# Substitutions in a minibinder against a pentapeptide repeat protein

The target was a pentapeptide repeat-containing protein from the Terrabacteria group: MTKQDLSLSVFTNENYKNLRYTSSSFRNSMYDELEVNKSRFKNCNFNEGIFKNIEAICNCKFTTCGFNNCIFEDVHFYKNQFKDSTFVNTPFDQSVFNSTLFQNAMFDSNLIRSVKWTDIIFKNVSFKNVEIEGTTFKDVKFKNCEFKNVIITNSTMSQKLMNELQKQDVTLENIDTSI

The starting design was a 63-residue minibinder: MKIDWEEYYERNRKHILAAAKDPEKLRRIKAFIEKVLKDDITEEGKRVLKLLIELIDELLRRQ

Folding the sequences together gives this model.
């Protein structure tokens, strides 16, 4: 599907599989109680999206996609790739990321709360003005990443990761390193 | 890119009807449509969105 306008839409009660969208708009849409599997999105606009109560987004690839001014709450991501994509002014709450790659991505002006990161690679990613609270970093790697004005509180990570982040423009407070 | 409001109505009407016995989901969909009414949309779009709200309100009254 190419150059489709699916903005302002409700997506719910579906198990979407094998979707292929290029240069399409999903702007200001609602995603509620659904699954997306084995799908590919290239140059798509997801800005102003409301993603809530999503059982699984699994084996998906997002390339050159915008997720700006979104809300993610209770969203489960497994085995995904986000490449050349942006997350500006986009809070994450009570969400799970597993076995996922972020490459050449940008996180700017985000609040991340009660999130679980497991087996995540951030490669060539910029984090600017990001607050992270109550979040678990398990088997998380940062490769060639930039940090500016990042605050992490009440979170859990390995001592090795904490040592690496202490060398960055990251403020760490109340960190549990028992993992 | 231009929204086909007839297709939009039929697609979203199906989702609303599928949630007919789920008042919390109906309320979430209604809140979203009310947010969309504040967007830069055509008069045709506003009429369609209001019809969807009327459908939701009717379903909520049947609870």
């Amino acid at each position: 599907m190419t150059k489709q306008d699916l903005s302002l839409s409700v997506f719910t009660n579906e198990n979407y599989k094998n979707l292929r969208y290029t240069s399409s708009s999903f702007r200001n849409s609602m995603y509620d109680e659904l699954e997306v599997n084995k799908s590919r999105f290239k140059n798509c606009n997801f800005n102003e999206g409301i993603f809530k109560n999503i059982e699984a987004i699994c084996n998906c690839k997002f390339t050159t996609c915008g997720f700006n001014n979104c809300i993610f709450e209770d969203v489960h991501f497994y085995k995904n790739q986000f490449k050349d994509s942006t997350f500006v002014n986009t809070p994450f709450d009570q969400s799970v990321f597993n076995s996922t790659l972020f490459q050449n991505a940008m996180f700017d002006s985000n609040l991340i709360r009660s999130v679980k990161w497991t087996d995540i690679i951030f490669k060539n990613v910029s984090f600017k003005n990001v607050e992270i609270e109550g979040t678990t970093f398990k088997d998380v790697k940062f490769k060639n990443c930039e940090f500016k004005n990042v605050i992490i509180t009440n979170s859990t990570m390995s001592q090795k990761l904490m040592n690496e982040l202490q060398k960055q423009d990251v403020t760490l407070e109340n960190i549990d390193t028992s993992i | 890119m231009k929204i086909d409001w007839e297709e939009y109505y039929e697609r979203n009407r199906k989702h609303i009807l599928a949630a007919a016995k789920d008042p919390e989901k109906l309320r979430r969909i209604k809140a979203f449509i009310e947010k969309v009414l504040k967007d830069d949309i055509t008069e045709e779009g506003k009429r369609v969105l209001k019809l969807l709200i009327e459908l939701i309100d009717e379903l909520l009254r049947r609870q």

The site comprised the target's strand residues Ser9 to Thr12, Ser29, Met30, Asp32 and Ile50, together with neighbouring loops. The binder met it with its N-terminus, two helices and adjoining loops. All structures and effects on binding were computed by a predictive model, and none was measured. Each step modified the baseline, meaning the best design up to that point.

## The central strands and the N-terminal edge

The first step was F32M, in helix 2, where the binder's Phe32 lay against target Leu8, Ser9, Val10, Asn28, Ser29 and Met30. The result was a large predicted loss, with no reliable binding geometry. A flexible methionine probably could not cover this patch as a flat ring did.

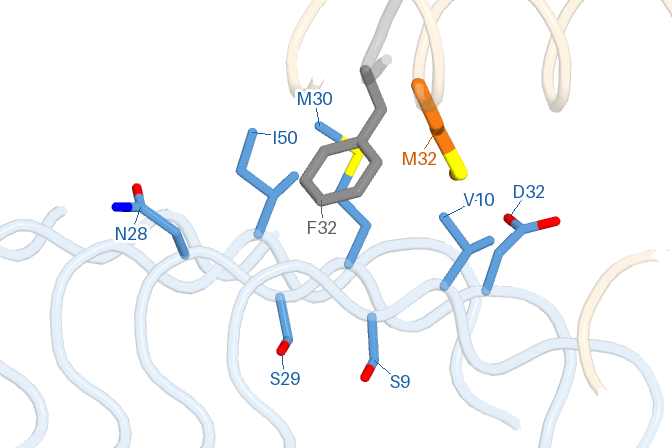
F32M near target Val10, Asn28 and Met30, with the old side chain in gray, the new one in orange and target residues in blue. Only one of the repeated predictions is pictured each time, with dashes for its possible hydrogen bonds; only those that persist from model to model count as bonds in the text.

F32E placed a carboxylate on the same patch. It too brought a large predicted loss and left the binder's placement uncertain. Besides removing the ring, it presumably forced a charge against largely nonpolar surface.

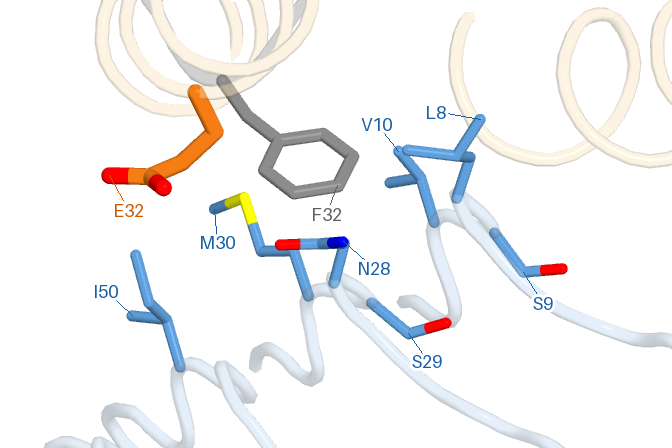
F32E among target Leu8, Val10 and Met30.

K2Q altered an N-terminal lysine that only grazed target Asp5. Predicted binding was essentially unchanged. Glutamine stayed equally peripheral, and the baseline was kept.

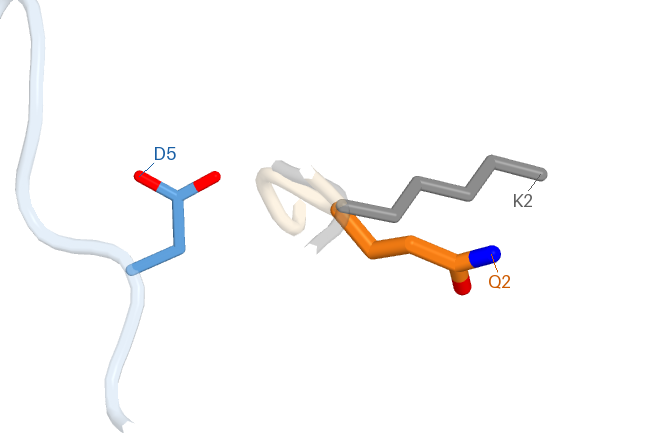
K2Q beside target Asp5.

## Helix 2 and the surrounding polar residues

K25Q replaced a helix 2 lysine that hydrogen-bonded to target Thr12 and Asn13 and formed a salt bridge with Glu33. This gave a predicted gain and became the baseline. Gln25 rested on Thr12 and hydrogen-bonded to target Asn13 and Asp32, while the binder's Lys14 paired with target Glu14. These adjustments may have outweighed the lost salt bridge.

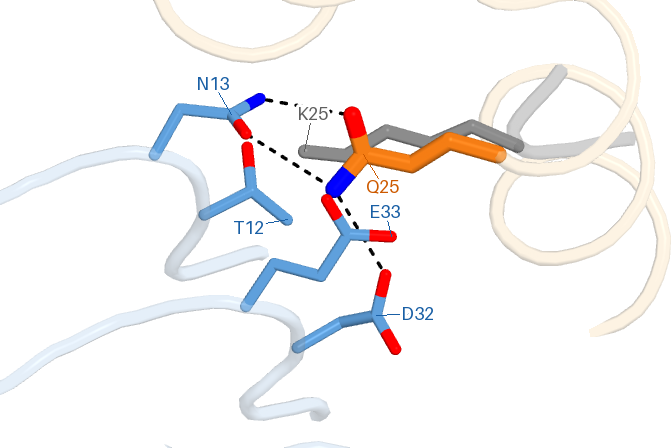
K25Q with target Thr12, Asn13, Asp32 and Glu33.

The next step combined Y8H, F32M and D39E. The binder's Tyr8, in helix 1, contacted target Leu8 and hydrogen-bonded to its backbone; Phe32 covered the central patch; and Asp39, in a loop, engaged target Arg27 and Asn28. A large predicted loss followed, without a dependable model of the complex. F32M had done as much alone, so little could be learned about its companions.

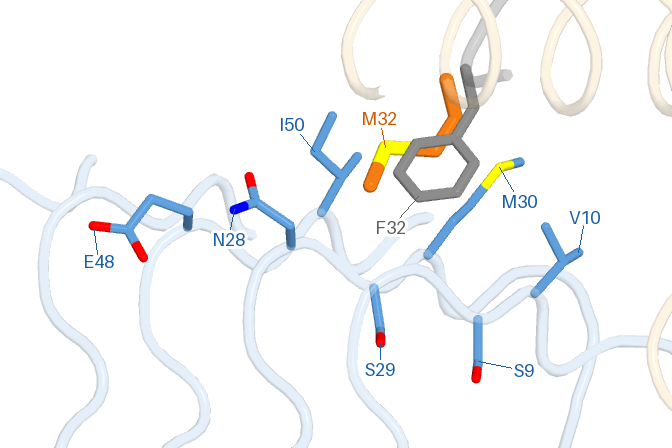
F32M, one of three substitutions, near target Val10, Asn28 and Met30.

Q25Y exchanged the glutamine touching target Thr12, Asn13 and Asp32 for an aromatic residue. The predicted loss was large, and the model could not settle the binder's position. Tyrosine was perhaps too bulky and rigid for a site that accepted slender polar side chains.

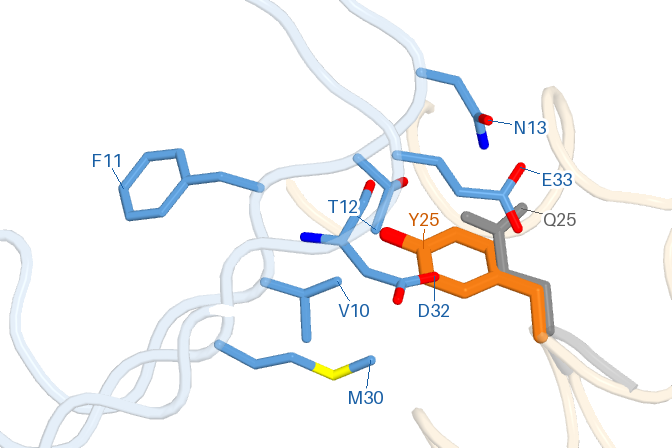
Q25Y laid onto the earlier design's pose, near target Thr12, Asn13 and Asp32.

R28E reversed the charge of a helix 2 arginine that formed salt bridges with target Asp32 and Glu33. It produced a large predicted loss. Glu28 sat close to Asp32, and Gln25 lost its hydrogen bond to that residue. With neither position positively charged, repulsion probably went uncompensated.

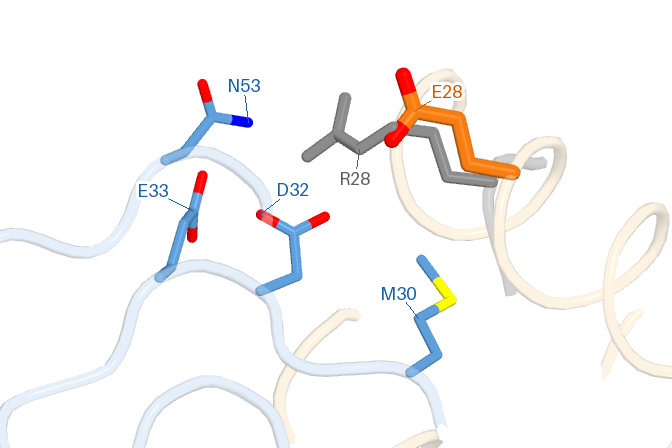
R28E facing target Asp32 and Glu33.

R28V, F32Y and D39E together altered those salt bridges, the central ring and the loop contact with target Arg27. Again the predicted loss was large, and no credible complex emerged. Either the missing positive charge or the added hydroxyl could have been responsible.

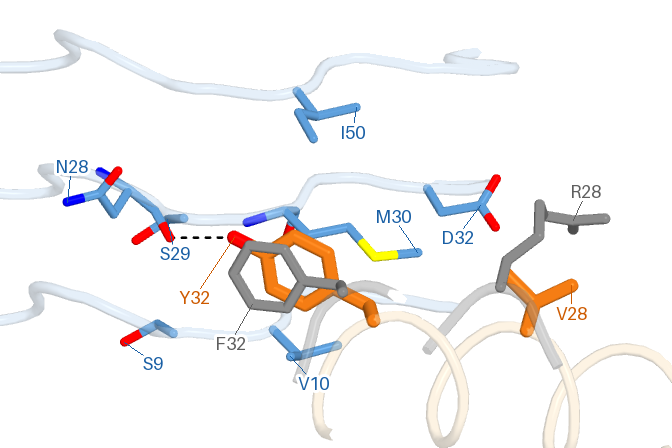
F32Y and R28V near target Val10, Met30 and Asp32.

A18S, Q25K and R28E were then applied together. In helix 1, Ala18 only brushed target Asn13; Gln25 hydrogen-bonded to Asn13 and Asp32, and Arg28 paired with Asp32 and Glu33. The combination yielded a large predicted gain and was adopted as the baseline.

Ser18 now lay against Asn13 and hydrogen-bonded to it through both backbone and side chain. The restored Lys25 bonded to target Thr12 and Asn13 and formed salt bridges with both Asp32 and Glu33. Glu28 remained near Asp32, but the lysine plausibly offset the repulsion, which would explain why R28E fared so differently here. No single substitution could be credited.

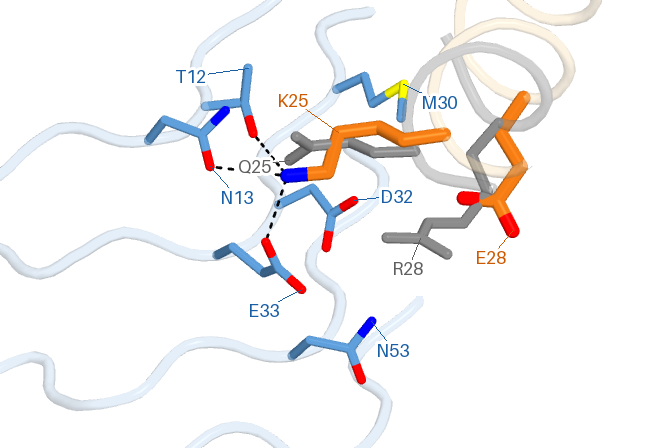
Q25K and R28E with target Thr12, Asn13, Asp32 and Glu33.

## Helix 1 and the flanking loops

N12E changed a helix 1 asparagine that touched target Ser9 and hydrogen-bonded to the backbone of Val10. A large predicted loss resulted, with the docking left unresolved. An amide can donate a hydrogen bond to a backbone carbonyl whereas a carboxylate cannot, which may account for the outcome.

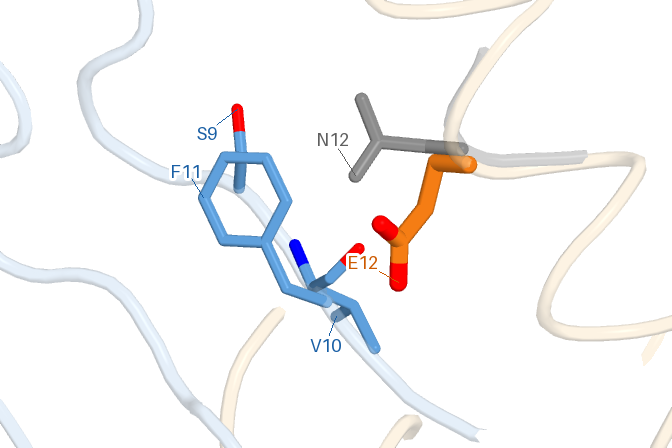
N12E laid onto the earlier design's pose, beside target Ser9, Val10 and Phe11.

The following step joined M1S, Y8V and E28H. The binder's Met1 lay across target Lys3, Gln4, Asp5 and Ser25, Tyr8 held Leu8 and Ser9, and Glu28 neighboured Asp32. The variant showed a large predicted loss. Ser1 had only a hydrogen bond to Asp5, Val8 scarcely reached the target, and Phe32 lost contact with Leu8. His28 gained a hydrogen bond to Asp32 and contacts with Met30 and Lys52, but these apparently did not compensate for shrinking two large side chains.

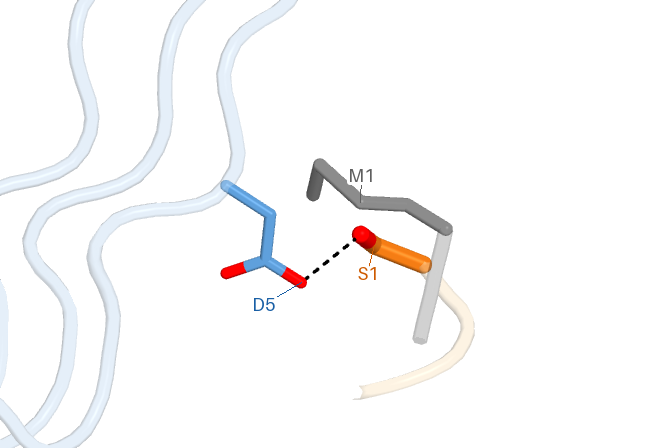
M1S near target Asp5, with the old binder laid onto the new pose.

K2E and D39E modified two loop positions. Lys2 was marginal to target Asp5, while Asp39 contacted Leu8, Arg27 and Asn28 and lay near the like-charged Glu48. A predicted gain made this pair part of the baseline. Glu2 remained marginal, and Glu39 kept all three contacts while avoiding Glu48. Reduced repulsion was a possible cause, although the two substitutions were not separated.

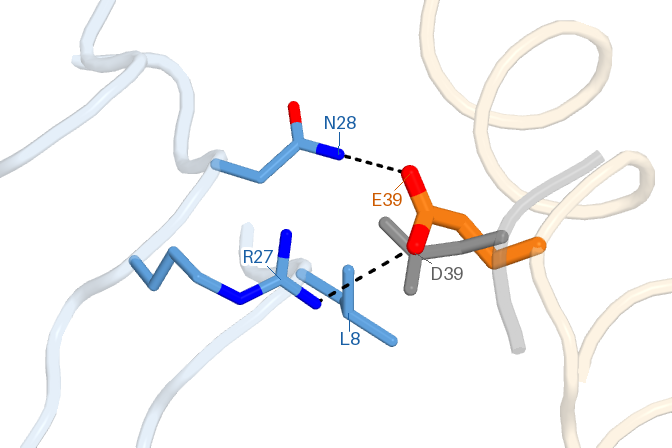
D39E with target Leu8, Arg27 and Asn28.

A19S added a hydroxyl to a helix 1 residue at the fringe of target Asn13. The model predicted neither gain nor loss, and the baseline stood. Ser19 hydrogen-bonded to Asn13, but Ser18 lost its backbone bond to the same residue, suggesting an even exchange.

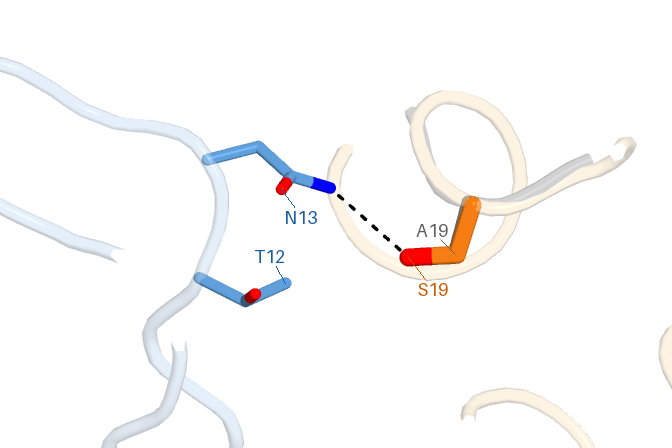
A19S beside target Thr12 and Asn13.

H15R was paired with E28R. In helix 1, His15 contacted target Val10, Phe11, Thr12, Glu14 and Tyr16, while Glu28 still faced Asp32. The outcome was a large predicted loss. Arg15 formed a salt bridge with target Glu14 and Arg28 one with Asp32, but the binder's Lys14 lost Glu14, and Tyr8 and Asn12 no longer rested on Ser9. The long Arg15 may have displaced helix 1, though its effect was not isolated.

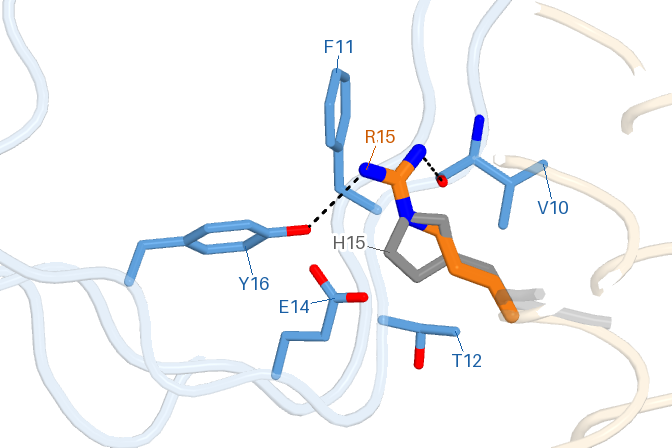
H15R near target Val10, Phe11, Glu14 and Tyr16.

M1T shortened the terminal methionine that spanned target Lys3, Gln4, Asp5 and Ser25. This caused a predicted loss. Threonine made only a hydrogen bond to the Lys3 backbone and, like serine earlier, was probably too short to cover these loops.

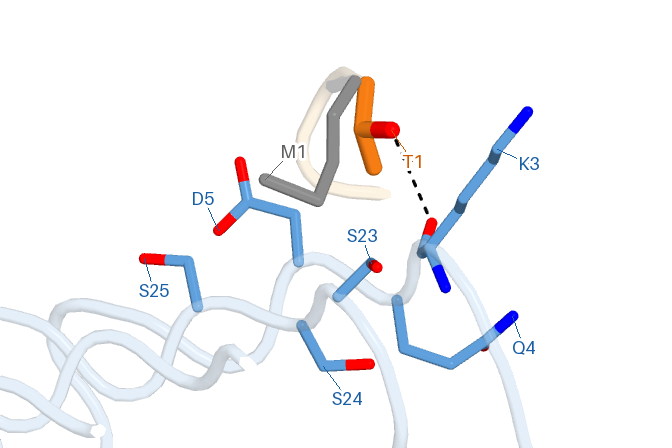
M1T near target Lys3, Gln4, Asp5 and Ser25.

E7D, S18A and F32Y affected a helix 1 glutamate with little reach to target Leu6, the serine bonded to Asn13, and the central phenylalanine. They gave a large predicted loss and no trustworthy placement. Both variants containing Tyr32 thus fared poorly, but here the removal of the Ser18 hydroxyl was an equally plausible cause.

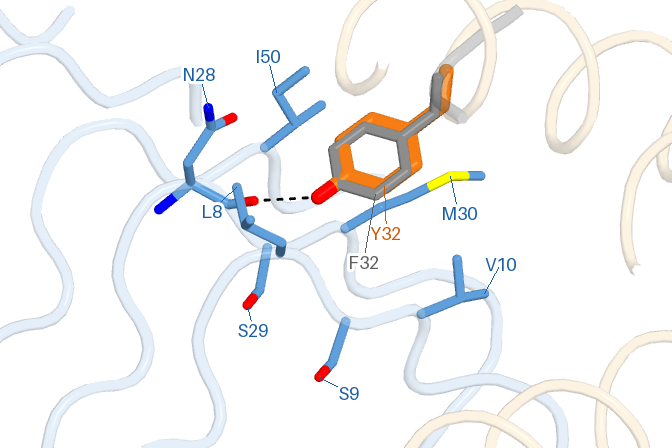
F32Y among target Leu8, Val10, Asn28 and Met30.

H15A removed the imidazole that lay against target Val10 to Thr12 and hydrogen-bonded to Glu14, Tyr16 and the Val10 backbone. A predicted gain followed, and the variant became the baseline. Ala15 touched only Val10, so the contacts did not explain the gain. A small, helix-favoring residue may have let helix 1 sit more comfortably, consistent with the loss seen in the Arg15 variant.

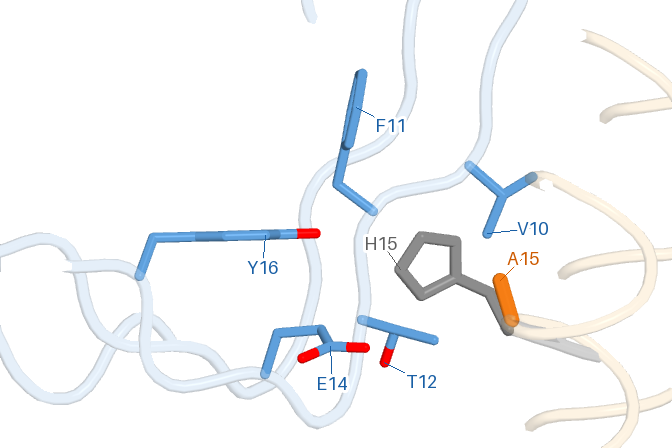
H15A near target Val10, Thr12, Glu14 and Tyr16.

## The interface as a whole

The best design carried K2E, H15A, A18S, R28E and D39E, with the original lysine back at position 25: MEIDWEEYYERNRKAILSAAKDPEKLREIKAFIEKVLKEDITEEGKRVLKLLIELIDELLRRQ

It showed a large predicted gain over the starting design, and its interface was modelled with confidence.

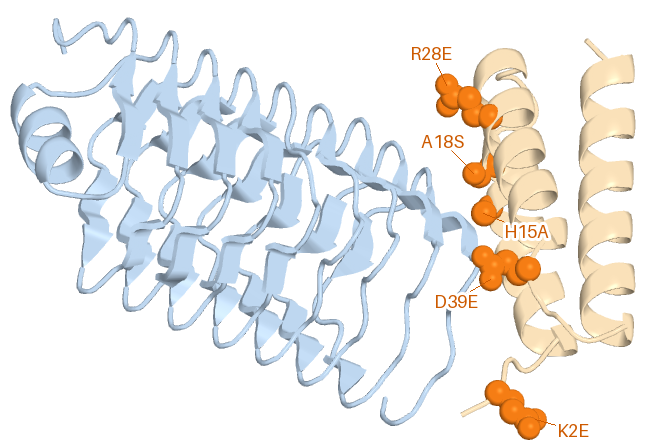
The final complex, with the target in pale blue, the binder in pale orange and side chains that differ from the start as orange spheres.

The predictions favored a binder that covered the target's Leu8, Val10 and Met30 with phenylalanine at position 32, flanked by the untested Ile29 and Val36. Along the edge of this patch they favored backbone hydrogen bonds from the binder's Asn12 and Tyr8, although Tyr8 was changed only in combinations. The target's N-terminal loop was better served by the long Met1 than by a short polar residue.

Around the rim, the best design used Ser18 for target Asn13, Lys14 for Glu14, Lys25 for Asp32 and Glu33, and Glu39 for Arg27 and Asn28. Glu39 again lay near target Glu48 in the final model, so relief of that repulsion remained a doubtful explanation for its benefit. Position 15 did best with a small side chain, while positions 2 and 19 tolerated the changes tried.

The predictions argued against replacing the binder's Phe32, placing an acid at position 12 or a bulky ring at 25, and facing the target's Asp32 and Glu33 with no positive charge at either 25 or 28. Extra hydrogen bonds and salt bridges did not reliably improve predicted binding when they came at the expense of existing contacts.